A minibinder against a YtkA-like domain

A phenylalanine set between two glutamates in the sequence is the most distinctive residue of this site on the target, a YtkA-like domain-containing protein. The site consists mostly of strands, with loops beside them, and its partner is a minibinder of 82 residues. All structures here are computer models, and every effect on binding is predicted from them rather than measured.

Target sequence: MVAYAQERAEGMYMLRSEGELEWTEPSDENCHLEISVSDAGDKRFVPYLHVEATLVAEDGQAIGPFEVPFLWHPGLHHYGRNVEVPGDGRYTLRVRIAPPAFMRHDKANGRRYAETVEVEFEDVRIKTGRE

Starting binder sequence: MRPLSNDYKIFRVPNDDGRVAELFVNLRNGRRFLADISDDYVDIYELSPDGAELVARAPKEDADEAIREVAEEYSDDLEILR

In silico complex, binder last:
Amino acid sequence: MVAYAQERAEGMYMLRSEGELEWTEPSDENCHLEISVSDAGDKRFVPYLHVEATLVAEDGQAIGPFEVPFLWHPGLHHYGRNVEVPGDGRYTLRVRIAPPAFMRHDKANGRRYAETVEVEFEDVRIKTGRE
Amino acid sequence: MRPLSNDYKIFRVPNDDGRVAELFVNLRNGRRFLADISDDYVDIYELSPDGAELVARAPKEDADEAIREVAEEYSDDLEILR
């Protein structure tokens, strides 16, 4: 199951070196895009994915494809990033997830996620800005 | 997007008929719910490793209220065990 959320651009902590976290504000980015990926059968978060997204504006301008890296919160494991988009409006969101390279433990579960997943969301209402 | 408490994050999920369902996740306890909105009803499921369990059903016109009520009802479960 692939799902999205959109917010105004947000600051995040970045690890710069061991023991050193730096709060980083968005610069030119005006949109925060989040992608949730869970198994359709057992509903668990799927880790270690290469998630790519493309936003297509109403006029046909494409933003991306760009990687959407893992984004950590204690209550929510997901993928997310800030992006710069041309403005408020309606977009098409395309999400592409490559088959992950992780090893799969045991025969009962080991055949999962062998193929590329592609999902398209229409009528994505983006509000730009900074939180 | 519906206003929920600060404890929830809301995602949009595509469904089989091209309509977008909503996934809402409690950030305190990690519980997850799917609101599947049809022409007539909202069905709200809790998602777990055992599958999807129907926890509420309401007329479509009451969907926002039903989602808010489920979100409020299930806010504290994991911390109560202590």

In the starting design, the binder's first strand lies along the target's, with a backbone hydrogen bond between binder Arg12 and target Tyr4. Binder Lys9 forms salt bridges with target Glu7 and Glu34, binder Phe11 covers a patch that includes target Ala3, Ala5 and Leu76, and binder Pro14 rests against that phenylalanine, target Phe121. Each variant is compared with the template, the best design so far, and all mutations are in the binder.

The variant Ala52Asp is predicted to bind about as tightly as the starting design. Alanine, in the binder's fifth strand, only grazes target Lys43, whereas aspartate forms a salt bridge with it. The attraction may do no more than repay the cost of drawing the charges away from water. The mutation is not kept.

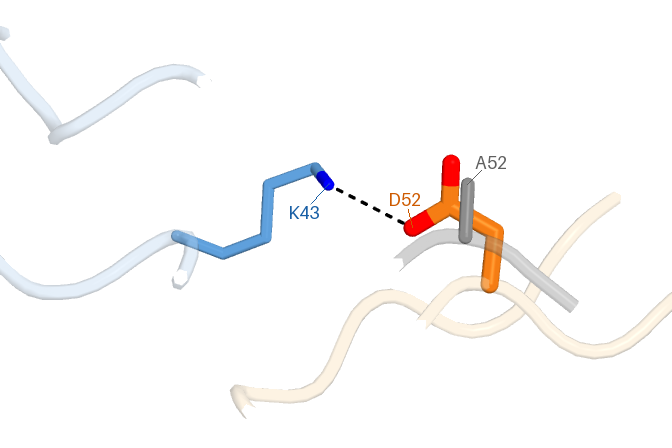
Ala52Asp beside target Lys43, with the old side chain in gray, the new one in orange and the target in blue. Each close-up shows one of several predicted models, with close polar atoms joined by dashes; the text follows the consensus of the predictions, so the two can differ.

Together, Tyr8Phe, Ile10Leu and Pro14Phe give a design predicted to bind far more tightly. In the binder's first strand, position 8 still has no lasting contact, and position 10 still only brushes target Tyr4 and Ala5. In the following loop, where proline met target Phe121, phenylalanine lies against Val119, Glu120 and Phe121, and its backbone hydrogen-bonds to that of target Val2. Binder Phe11 loses contact with target His78. The contacts point to position 14, although this variant alone cannot separate the mutations. All three enter the template.

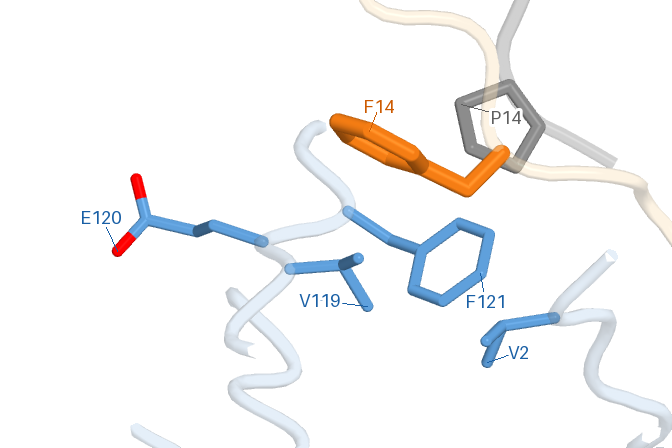
Pro14Phe with target Val2, Val119, Glu120 and Phe121.

Leu47Ile leaves predicted binding essentially unchanged. Either isomer, on the binder's fourth strand, leans on target Lys43, so this contact seems indifferent to where the side chain branches. Leucine stays.

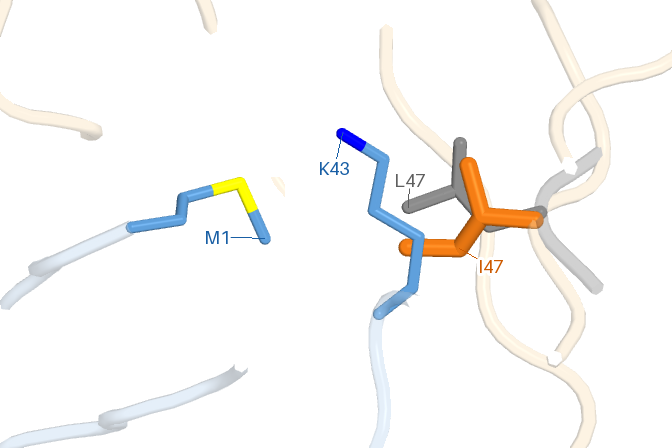
Leu47Ile with target Met1 and Lys43.

With Phe14Leu, the binder is predicted to bind more weakly. Leucine still meets target Phe121 but gives up Val119, Glu120 and the backbone bond to Val2, and binder Lys9 sits less snugly against target Glu34. Hydrophobicity alone appears insufficient here, perhaps because a flat ring spans this strand surface better than a branched chain. The template keeps Phe14.

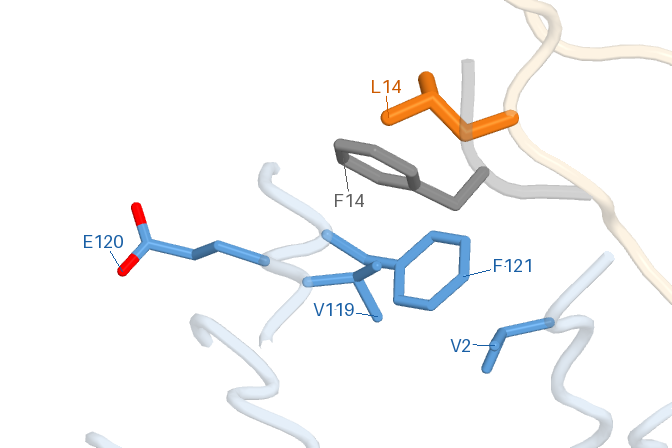
Phe14Leu with target Val2, Val119, Glu120 and Phe121.

The pair Leu10Ala and Leu27Gln makes no appreciable difference to predicted binding. Binder position 10, already marginal, now only skims target Ala5. Glutamine at loop position 27 rests on target Leu76 as leucine did, and binder Phe11 regains target His78. Neither position seems to require leucine, unless opposing effects cancel. Neither mutation is adopted.

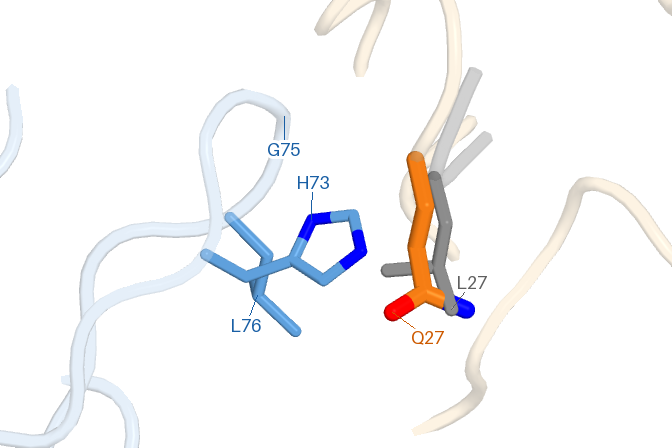
Leu27Gln with target His73, Gly75 and Leu76.

The Phe14Pro variant is predicted to bind far more weakly. Proline touches target Val119 and Phe121 but loses Glu120 and the backbone bond to Val2, and binder Lys9 again loosens against target Glu34. Proline has a small surface, a constrained backbone and no amide hydrogen, all plausible handicaps beside a strand. Because binder Phe8 and Leu10 are still present, this reversal singles out Phe14 as the likely source of the earlier gain, and it stays in the template.

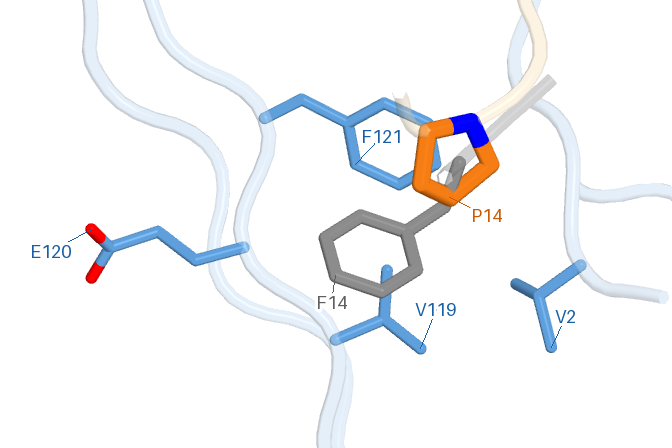
Phe14Pro with target Val2, Val119, Glu120 and Phe121.

Combining Val13Trp, Asn26Ser and Ser48Glu makes predicted binding far weaker. In the template, binder Val13 nestles against target Met1 and Ala3, while binder Asn26 lightly touches target Gly75 and binder Ser48 skirts target Asp42 and Lys43. The variant cannot be placed reliably on the target, so its contacts are unknown. Tryptophan may be too bulky for the site of the valine, but no mutation is isolated, and all are dropped.

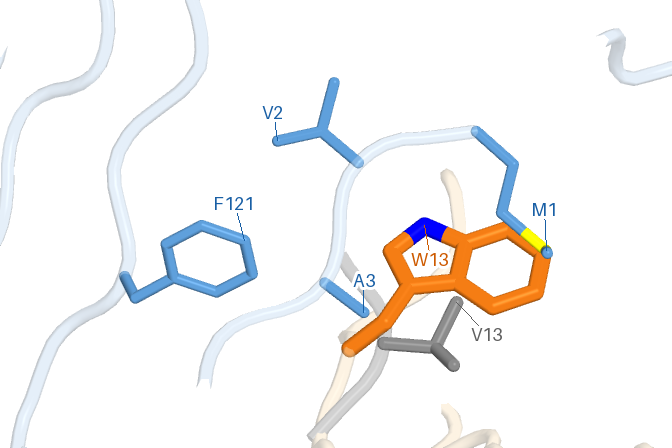
Val13Trp with target Met1, Val2, Ala3 and Phe121.

Leu47Gln is predicted to bind much as the template does. Glutamine preserves the contact with target Lys43, presumably through its methylene groups. Binder Arg32 trades its hydrogen bond to the backbone of target Lys43 for one to target Ser38, and binder Lys9 fits less closely against target Glu34. Position 47 appears to tolerate a polar residue, but the template is unchanged.

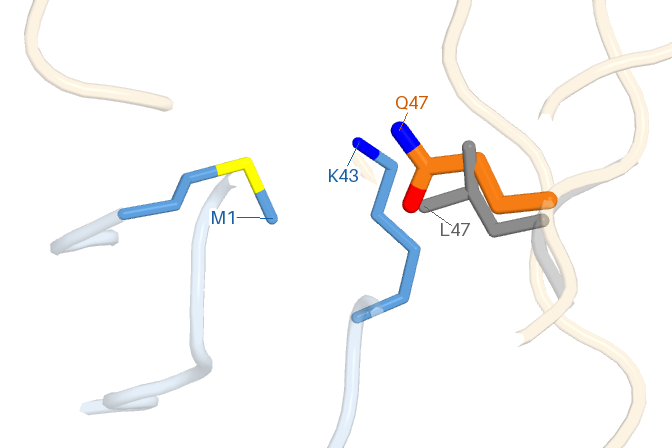
Leu47Gln with target Met1 and Lys43.

A variant carrying Met1Tyr, Lys9His and Arg32Asp is predicted to bind far more weakly. The binder's first residue leaves target Ala5 for glancing contacts with Gln6, Arg125 and Lys127. Histidine at position 9 replaces the salt bridges to target Glu7 and Glu34 with hydrogen bonds and loses Leu76. Aspartate at position 32, in the third strand, gives up arginine's hold on target Lys43. A mostly neutral histidine should suit the glutamates less well than lysine, though any of these losses may contribute. None of the mutations is retained.

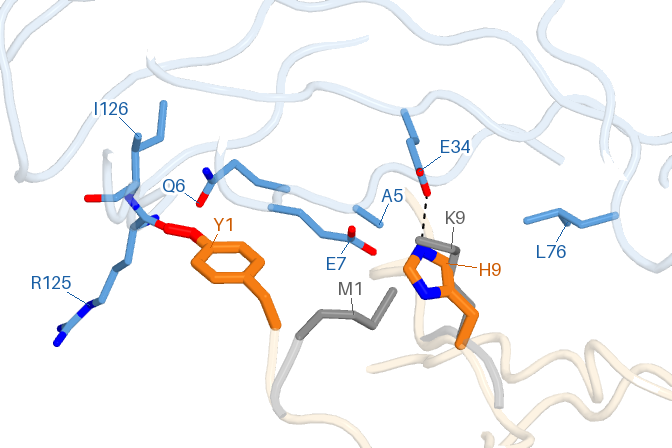
Lys9His and Met1Tyr with target residues including Ala5, Gln6, Glu7, Glu34, Leu76 and Arg125.

Weaker binding is predicted for Ser48Tyr with Pro49Tyr. In this binder loop, Tyr48 merely brushes target Asp42, while Tyr49 keeps proline's contact with target Arg44 and adds a hydrogen bond to it through the backbone. The contacts do not explain the decline, and the template keeps its serine and proline.

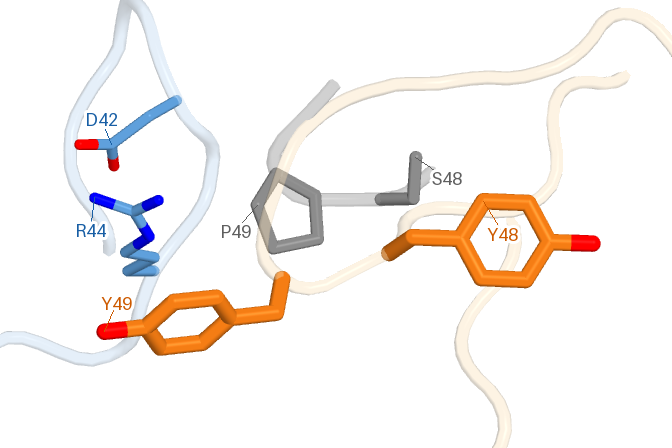
Pro49Tyr and Ser48Tyr with target Asp42 and Arg44.

Asp43Glu has no evident effect on predicted binding. Neither acid makes a persistent contact with the target from this position in the binder's fourth strand, and the charge is conserved. Aspartate remains.

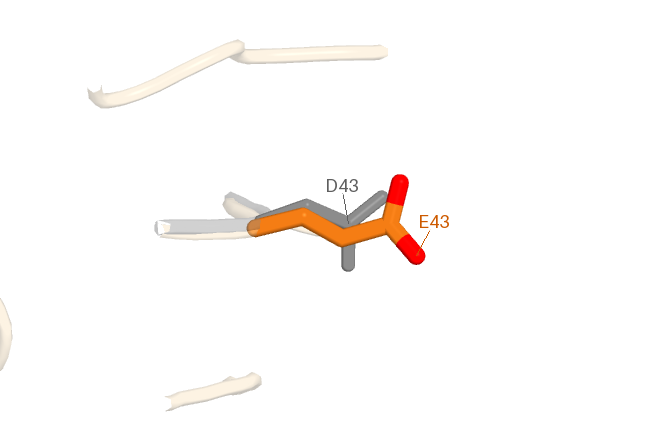
Asp43Glu, with no target residue near enough to be drawn.

When Lys9Thr accompanies Pro49Asn, the design is predicted to bind more weakly. Threonine, short and uncharged, scarcely reaches target Glu7 and Glu34, and the salt bridges and the contact with target Leu76 disappear. Binder Asn49 hydrogen-bonds to target Arg44 where proline simply rested against it, and binder Arg32 no longer lies along target Lys43. The lost charge pairing is a likely cause, although it is not tested alone. Both mutations are set aside.

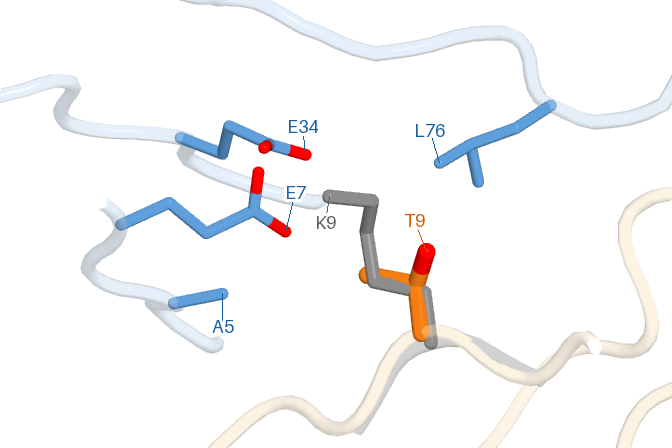
Lys9Thr with target Ala5, Glu7, Glu34 and Leu76.

The variant with Val25Ile and Arg32Gln is predicted to bind more tightly. Isoleucine, in the binder's second strand, meets target Leu76 as valine did. Glutamine keeps the hydrogen bond to the backbone of target Lys43 without arginine's packing, and binder Lys9 eases off target Glu34 while holding the salt bridge. The extra carbon may fill space beside Leu76, and a neutral amide may avoid repulsion from target Lys43 and Arg44. The credit cannot be divided, and both mutations join the template.

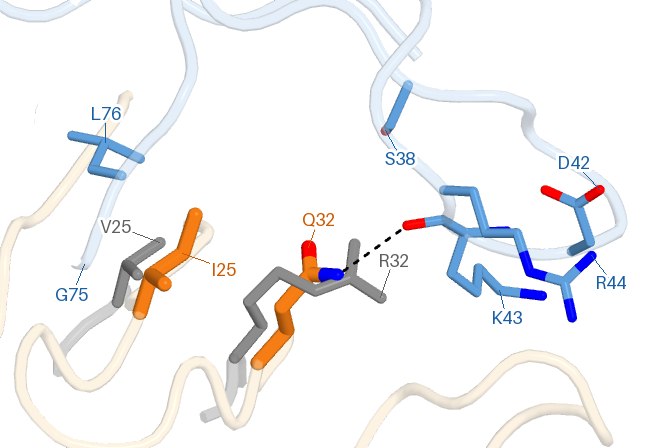
Arg32Gln and Val25Ile with target Ser38, Asp42, Lys43, Arg44, Gly75 and Leu76.

Lys9Arg together with Phe14Ala weakens predicted binding. Arginine maintains the salt bridges to target Glu7 and Glu34. Alanine keeps the backbone bond to target Val2 and touches Val2, Val119 and Phe121, but loses Glu120, while binder Arg12 gains contact with target Phe121. Since the charge pairing survives, the missing ring is the likelier cause, which would mean that the backbone bond cannot stand in for aromatic surface. The template retains Lys9 and Phe14.

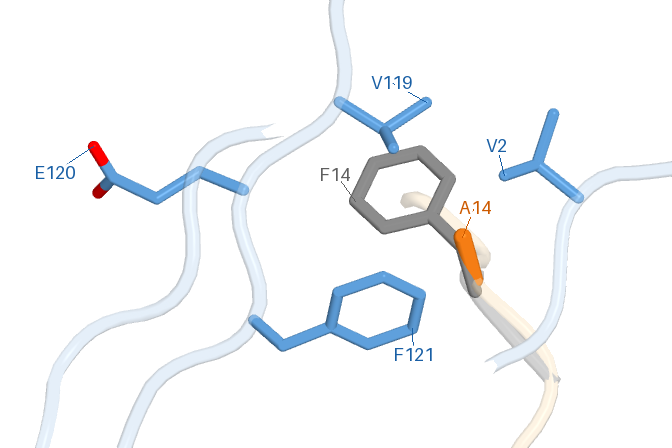
Phe14Ala with target Val2, Val119, Glu120 and Phe121.

Gln32Thr is predicted to bind more weakly. The hydrogen bond to the backbone of target Lys43 vanishes, and threonine finds no stable contact in its place. Like aspartate earlier, it seems too short for a gap that arginine and glutamine can cross. Glutamine is kept.

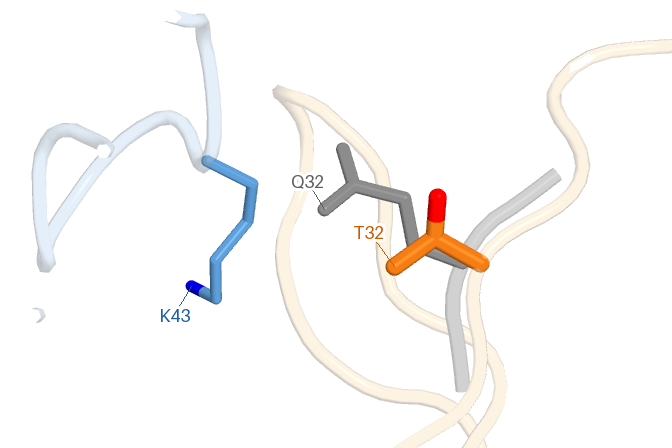
Gln32Thr with target Lys43.

With Arg28Tyr, the design is predicted to bind more tightly. Arginine in this binder loop has no settled partner on the target, whereas tyrosine lies against target Pro74, and aromatic faces commonly pair well with proline rings. Binder Lys9 also closes up against target Glu7 and Glu34, and binder Phe11 reaches target His78, so the new contact may help seat the first strand. The mutation is carried forward.

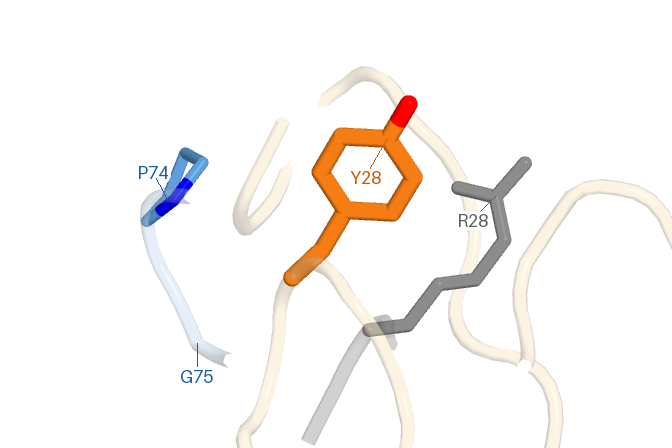
Arg28Tyr with target Pro74 and Gly75.

This last template is the best design overall and is predicted to bind far more tightly than the start, with a confidently modelled interface. It carries Tyr8Phe, Ile10Leu, Pro14Phe, Val25Ile, Arg28Tyr and Arg32Gln.

Final binder sequence: MRPLSNDFKLFRVFNDDGRVAELFINLYNGRQFLADISDDYVDIYELSPDGAELVARAPKEDADEAIREVAEEYSDDLEILR

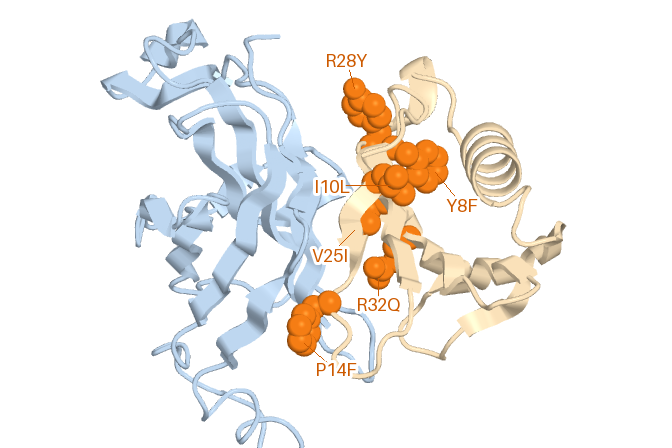
The final complex, with the target in pale blue, the binder in pale orange and the side chains that differ from the start as orange spheres.

The predictions favor a binder whose first strand and following loop pair with the target's backbone, Arg12 with target Tyr4 and Phe14 with target Val2. The clearest side-chain preference is for phenylalanine at position 14, spread across target Val119 to Phe121. A long cation at position 9 appears to suit target Glu7 and Glu34. Binder Phe11 and Arg12 make broad contacts, although no variant tests them.

Around this core, the models favor tyrosine at binder position 28 against target Pro74 and a long hydrogen-bond donor such as glutamine at 32 for the backbone of target Lys43, together with isoleucine at 25 against target Leu76. Binder positions 10, 27, 43, 47 and 52 tolerate the substitutions tried. The predictions argue against proline or leucine at 14 and a short side chain at 32. Less certainly, because the mutations come in groups, they also discourage alanine at 14, loss of the charge at 9, tryptophan at 13 and tyrosines at 48 and 49.